# Binder mutations at the surface of a Rhodococcus RelE/ParE toxin

The target is a type II toxin-antitoxin system RelE/ParE family toxin from Rhodococcus.

Target sequence: MAEITHTPNAAKTLDDLSMYVESLCPLDSEYIESEIKRVVQLIASSPNHPELRRAKFERAGRPFYVEVIKTSSYVDHDVAILWAMSAEEQPVILHYQLQYLR

Starting minibinder sequence: QSLEEFDFSKYNKKIESIAKKFKTASEEEKEKLAKEVAKDEDLLFSAVFLYVANPKNKIISELVAVIYSDPEKQKKLQEMLVNQ

Predicted complex (target, then binder):
Amino acid sequence: MAEITHTPNAAKTLDDLSMYVESLCPLDSEYIESEIKRVVQLIASSPNHPELRRAKFERAGRPFYVEVIKTSSYVDHDVAILWAMSAEEQPVILHYQLQYLR
Amino acid sequence: QSLEEFDFSKYNKKIESIAKKFKTASEEEKEKLAKEVAKDEDLLFSAVFLYVANPKNKIISELVAVIYSDPEKQKKLQEMLVNQ
């Protein structure tokens, strides 16, 4: 199993997201957590996989990537995962966001 | 620049607060808020991230549209959003 680094911010936002999902989307919480695990494992094992890097943008000459996990067709509480490649060419998870502004 | 020191959550919270003001702002106030975001590299990054994360969000999409209102800025935005 491939291992992936989480920054301190990413670890905190993952904890916050898990608590929030249980409160806001209790019926979808297992699905959301399973999809997060699947996507993160894909980033860890195959960071160049063609299904990844839905969007890319640069800050200070460094590319950043975003993955979006849809939660429901009726309630749009999407999850976004911000990640990047380190100088050592290792993927690093930077931030988890639950999209709730419609 | 160290990825471990990147604290994106702080700027996300600031953008959420700005977006709330943006929702009820006049056109003049919207331009002032957009300038505030555009002046700060991290706020700008956060606004673009939230737009990329959910382009259907009307408030964030409008904020980004005001920030990138002229054609040259729109071209730069699209270049940032192109995935391979």

All structures and binding effects here are model predictions, and experiments might show something different.

## Helices 3 and 5 of the binder

Step 1 makes the binder mutation Leu50Ser, and computed binding stays about level with the starting design, the first reference. Leu50, in helix 3, rests against target Gln97, which the smaller serine only grazes. Binder Asn12 also loses its hydrogen bond to target His95. Leucine apparently contributes little here, and it is retained.

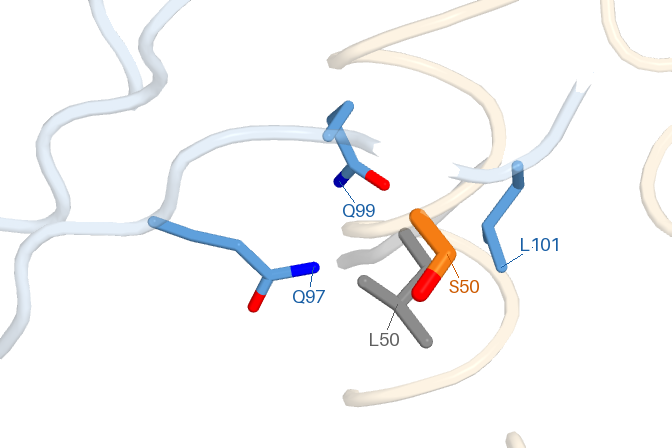
Leu50Ser near target Gln97, Gln99 and Leu101, with the old side chain gray, the new one orange and target residues blue. Dashes in these pictures mark polar contacts in a single prediction; the discussion ignores those that don't recur across predictions.

Step 2, Met80Gln in helix 5, also leaves computed binding essentially unchanged. Methionine lies against target Phe57, whereas the polar glutamine just brushes target Lys56. A new backbone hydrogen bond between binder Asn83 and target Arg54 may offset the lost packing. The reference stays the same.

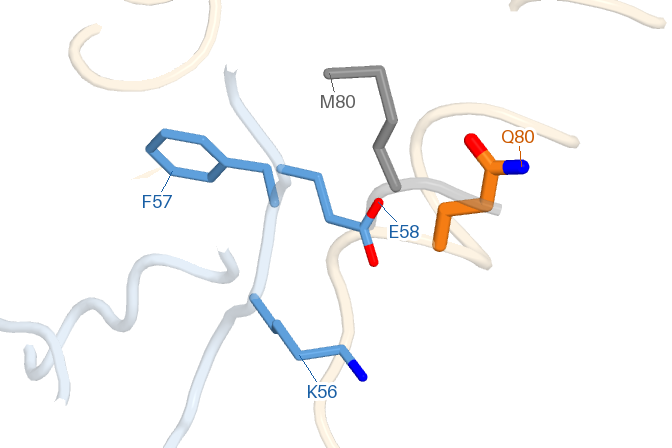
Met80Gln beside target Lys56, Phe57 and Glu58.

## The binder's N-terminal loop and helix 1

In step 3, Phe6Trp and Phe8Trp together are neither favored nor disfavored by the calculation. Trp6, in the loop, meets target Arg59 as phenylalanine does. Trp8, in helix 1, keeps target Leu82 and His95 and extends to Phe64 and Leu94, while the salt bridge from binder Lys56 to target Asp76 disappears. The larger rings fit without net benefit and are not kept.

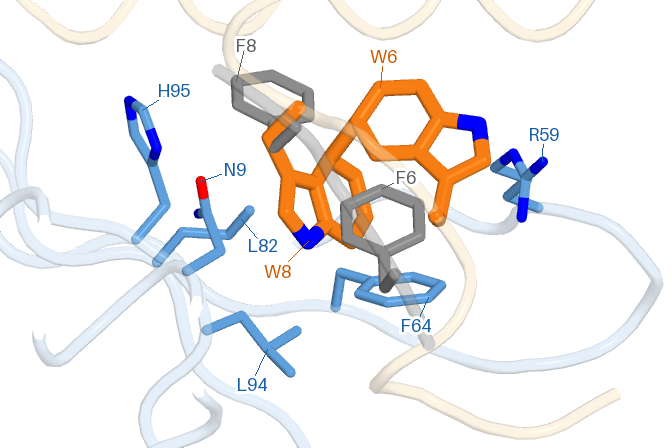
Phe6Trp and Phe8Trp among target Arg59, Phe64, Leu82, Leu94 and His95.

Glu16Asp, in step 4, ranks about even with the reference. Glu16 in helix 1 leans on target Tyr100, but aspartate, one carbon shorter, has no stable partner. Binder Met80 also leaves target Phe57. Neither contact seems essential, and the starting design remains the reference.

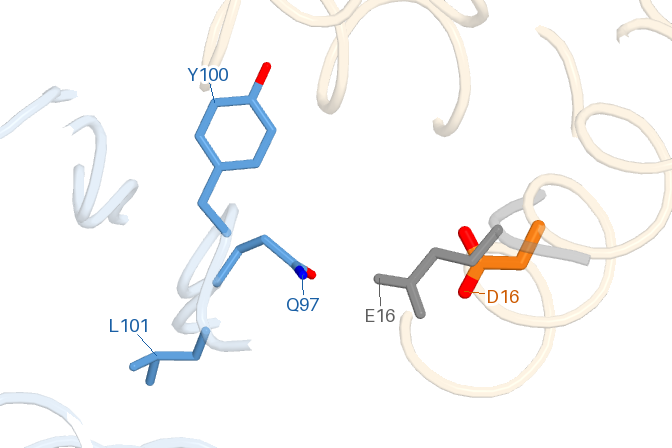
Glu16Asp near target Gln97, Tyr100 and Leu101.

## Helix 3 and the binder's loops

Step 5 combines Phe6Met with Leu50Phe, and computed binding goes up. Residue 6 shifts from target Arg59 to Phe64, a suitable partner for a flexible, nonpolar methionine. Phe50 spans target Gln97, Gln99 and Leu101, where leucine reaches only Gln97. Binder Glu16 and Ile60 now also meet target Leu101, and binder Phe8 meets target Leu94, although the salt bridge to target Asp76 is lost. Broader packing is a plausible cause, but neither mutation can be credited alone. Both enter the new reference.

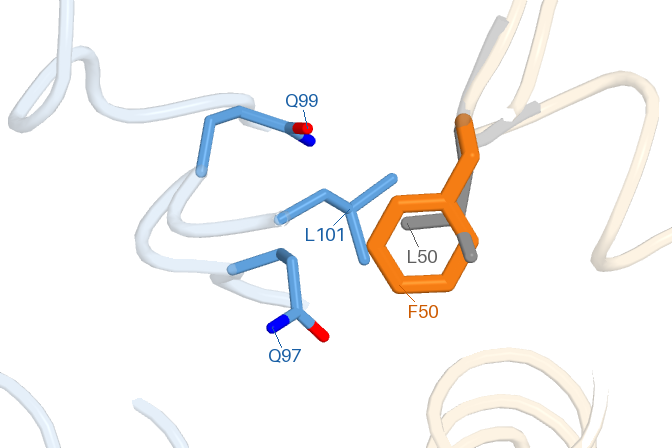
Leu50Phe beside target Gln97, Gln99 and Leu101.

With Phe45Tyr in step 6, computed binding goes down. Phe45, in helix 3, sits among target Phe57, Arg59, Phe64 and Leu82. Tyrosine keeps the first two but loses Phe64 and Leu82, suggesting that this nonpolar part of the strand surface accommodates a hydroxyl poorly. Phe45 stays.

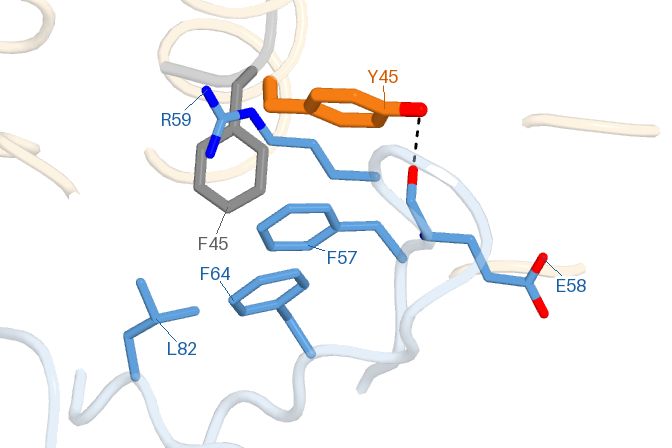
Phe45Tyr among target Phe57, Arg59, Phe64 and Leu82.

Step 7 pairs Leu3Lys with Glu4Gln in the N-terminal loop, a combination the calculation disfavors. Leu3 nestles against target Arg62, Phe64, Val92 and Leu94. Lysine retains only the Phe64 and Leu94 packing and brings a positive charge close to Arg62, which is likely repulsive. Gln4 gives up glutamate's faint contacts with target Thr5, Thr7 and Pro8, and binder Met6 loses target Phe64. The pair is dropped.

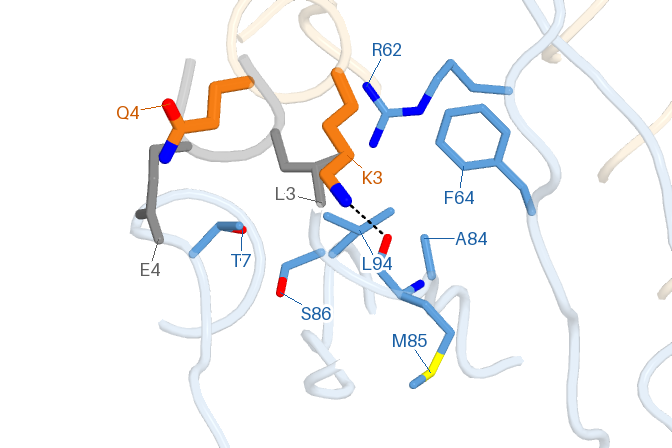
Leu3Lys and Glu4Gln near target Thr7, Arg62, Phe64 and Leu94.

The step 8 variant, Glu4Pro with Asn54His, is inferior by the score. Pro4 moves onto target Phe64, and His54, in the loop after helix 3, contacts target Gln99 more fully than asparagine does. Binder Ser2 and Glu41 gain contacts with target Arg62 and Arg59, respectively. However, binder Leu3 and Met6 both lose target Phe64, and binder Ser9 loses its hydrogen bond to target Asn9. Proline may reshape the loop unfavorably, though its effect is not isolated. Neither mutation is kept.

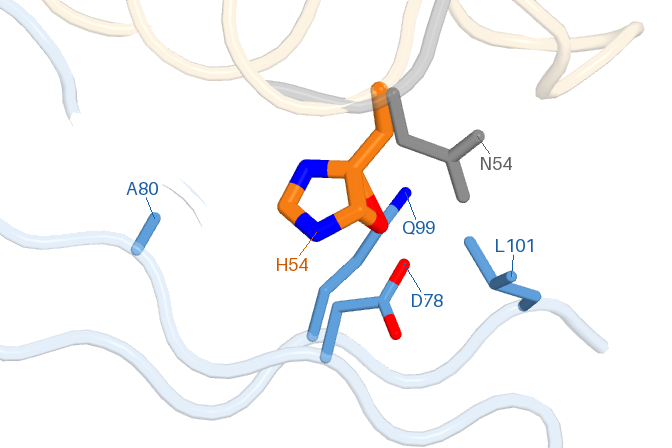
Asn54His near target Ala80, Gln99 and Leu101.

Step 9 tests Phe45Gln, and computed binding goes down. Glutamine still touches target Phe57 and Arg59 and adds a hydrogen bond to Arg59, while binder Asn54 settles against target Gln99. Like tyrosine, though, it loses target Phe64 and Leu82. The shared loss suggests that this nonpolar packing is worth more than a polar bond, and Phe45 remains.

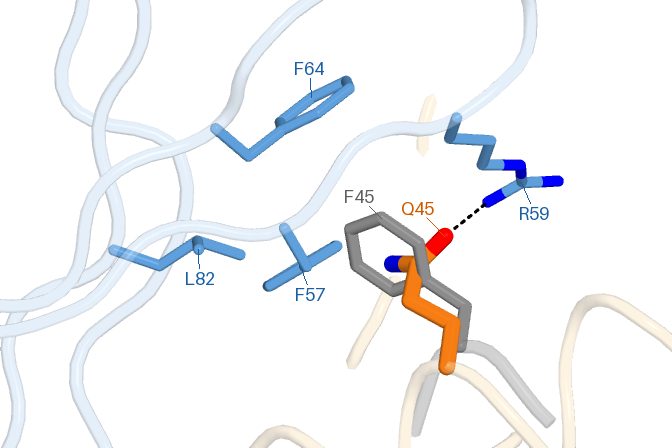
Phe45Gln among target Phe57, Arg59, Phe64 and Leu82.

Glu4Gln alone, in step 10, makes no clear difference to computed binding. Either side chain only skims target Thr5, Thr7 and Pro8, so the charge appears unimportant. This points to Leu3Lys as the likely liability in step 7. The reference keeps Glu4.

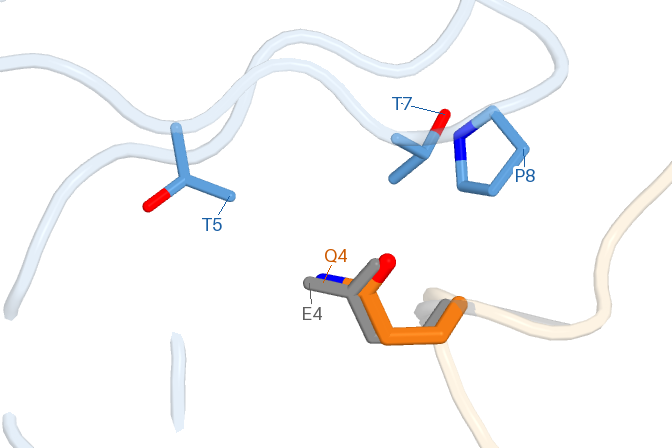
Glu4Gln beside target Thr5, Thr7 and Pro8.

## Helices 1 and 3 along the target's strands

Step 11 introduces Glu16Gln, which the calculation favors. Glutamine preserves the contact with target Leu101 and adds a hydrogen bond to the backbone of target Tyr100, plausibly because its amide can donate one where a carboxylate cannot. Binder Asn12 gains packing against target Gln97, and binder Met80 trades target Phe57 for a backbone hydrogen bond with target Glu58. This variant becomes the reference.

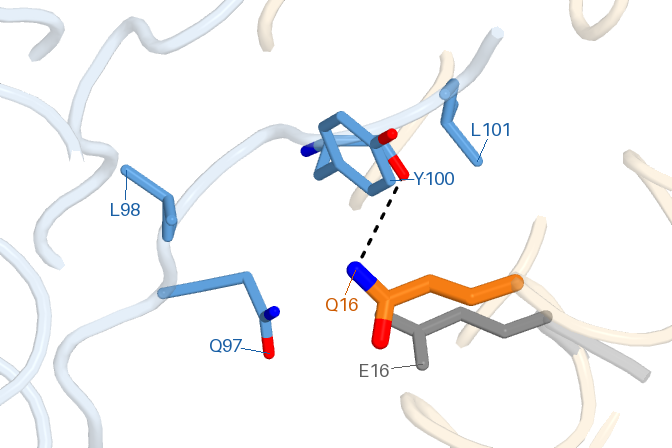
Glu16Gln beside target Gln97, Tyr100 and Leu101.

In step 12, Asp7Trp and Glu41Arg send computed binding sharply down. In the reference, loop residue Asp7 lightly touches target Asn9, and Glu41 in helix 3 lightly touches target Arg59. The variant has no reliably predicted binding arrangement, so its contacts cannot explain the result. Added bulk at position 7 or a positive charge facing target Arg59 could be responsible. Both mutations are discarded.

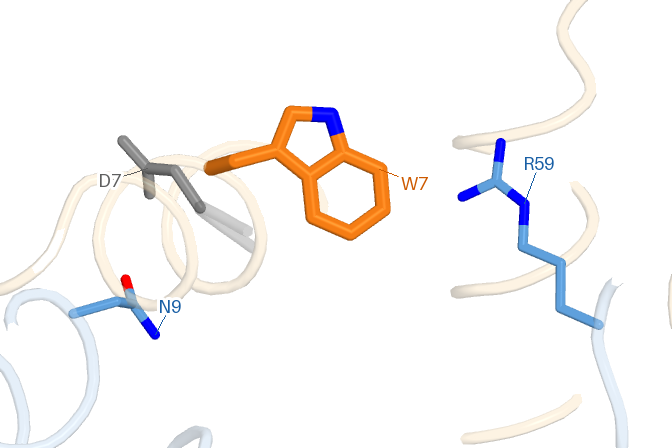
Asp7Trp, overlaid on the reference pose, with target Asn9 and Arg59.

Asn12Pro, in step 13, is disfavored by the calculation. Asn12 hydrogen-bonds to target His95 and Gln97, whereas proline merely rests against Gln97. Proline also tends to disturb helices, which may explain why nearby binder Ser9 loses its bond to target Asn9. Rearranged backbone bonds at binder Met80 and Val82 apparently do not compensate, and the reference is unchanged.

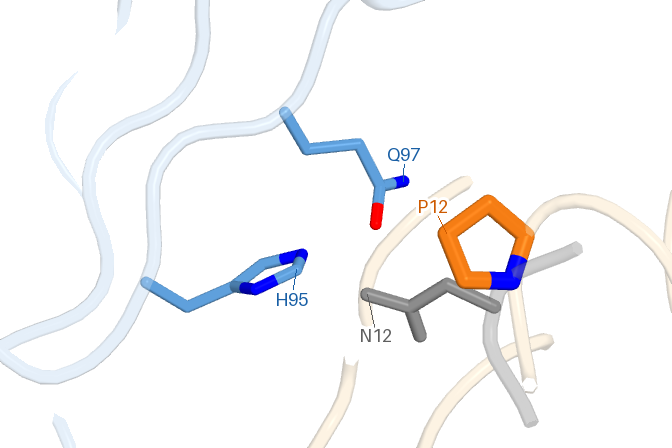
Asn12Pro beside target His95 and Gln97.

Step 14, Val52Trp in helix 3, is far inferior by the score. Tryptophan keeps valine's contacts with target Phe57 and Val66 and adds Ala55, and binder Met80 regains target Phe57. But binder Phe49 loses target Phe57, Phe50 loses target Gln99, and Asn12 no longer packs against target Gln97. The large ring probably pries its neighbors away from the surface. Val52 stays.

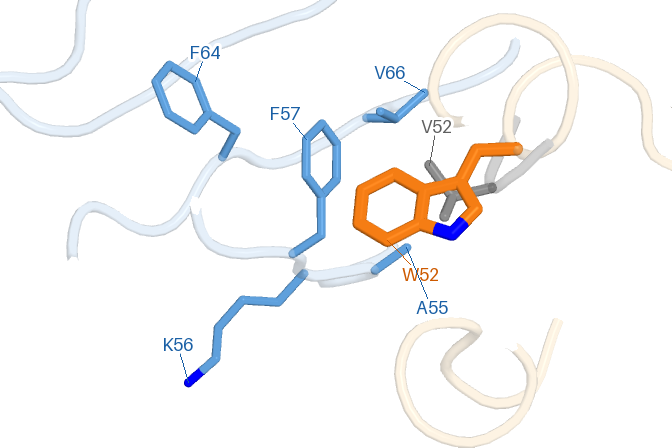
Val52Trp among target Ala55, Phe57 and Val66.

Computed binding goes down with Phe50Tyr in step 15. Tyrosine retains the packing against target Gln97, Gln99 and Leu101 and adds a hydrogen bond to Gln97, while binder Glu41 gains a salt bridge to target Arg59. These contacts do not account for the decline. Phe50 is retained.

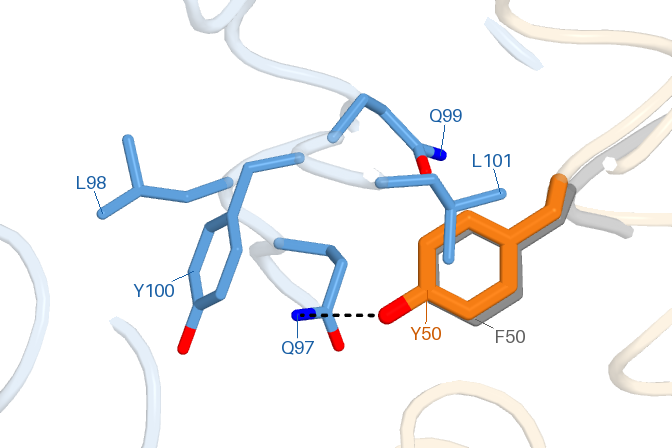
Phe50Tyr beside target Gln97, Gln99 and Leu101.

Step 16 combines Asn12Ser with Gln16Glu and is superior by the score. Ser12 keeps the hydrogen bond to target Gln97, giving up asparagine's packing there and its bond to target His95. The restored Glu16 stays against target Leu101 and hydrogen-bonds to Gln97 instead of the Tyr100 backbone. Binder Ser9 adds a backbone bond to target Asn9, binder Glu41 forms a salt bridge with target Arg59, and binder Phe8 leaves target Leu94.

Both mutations are carried forward. The variant differs from the step 5 reference only by Asn12Ser, which points to serine as the useful change. Its small size may let Glu16 reach target Gln97, although Ser12 with Gln16 is untested.

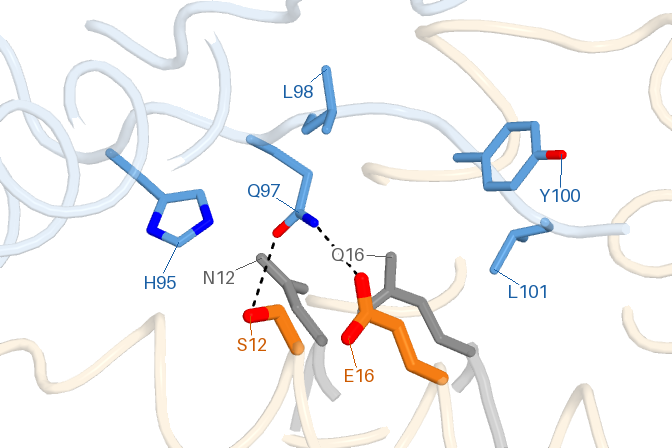
Asn12Ser and Gln16Glu near target His95, Gln97, Tyr100 and Leu101.

## The interface as a whole

The step 16 design is the best overall. It carries Phe6Met, Asn12Ser and Leu50Phe, its interface is confidently predicted, and its computed binding is far above that of the starting design.

Final sequence: QSLEEMDFSKYSKKIESIAKKFKTASEEEKEKLAKEVAKDEDLLFSAVFFYVANPKNKIISELVAVIYSDPEKQKKLQEMLVNQ

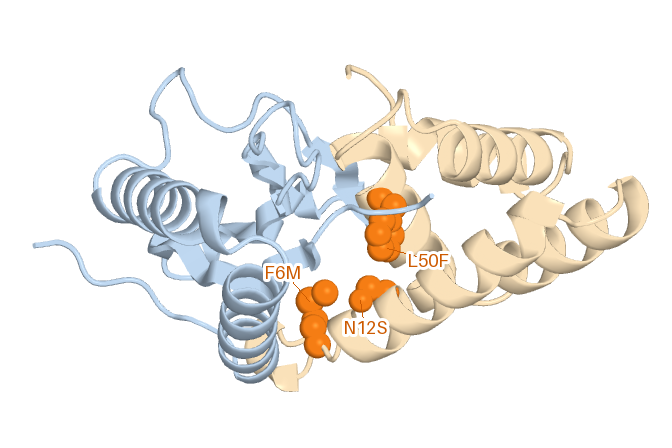
The final complex, with the target pale blue, the binder pale orange and side chains that differ from the start as orange spheres.

The predictions favor nonpolar side chains across the target's strands. Binder Phe45 covers target Phe57, Phe64 and Leu82, and does better than tyrosine or glutamine. Beside it, binder Phe49, never mutated, reaches from target Phe57 to Gln97, while position 52 suits compact valine far better than tryptophan. Binder Leu3 and Met6 lie against target Phe64, Phe8 meets target Leu82 and His95, and position 50 favors phenylalanine over tyrosine along target Gln97, Gln99 and Leu101.

Around this core, the favored design presents a small polar Ser12 and a long polar Glu16 to target Gln97, and acidic Glu41 and Asp42 to target Arg59. The predictions argue against proline at binder position 12 and, less directly, against positive charges facing target Arg59 or Arg62. They also caution against adding a contact at the expense of existing nonpolar packing.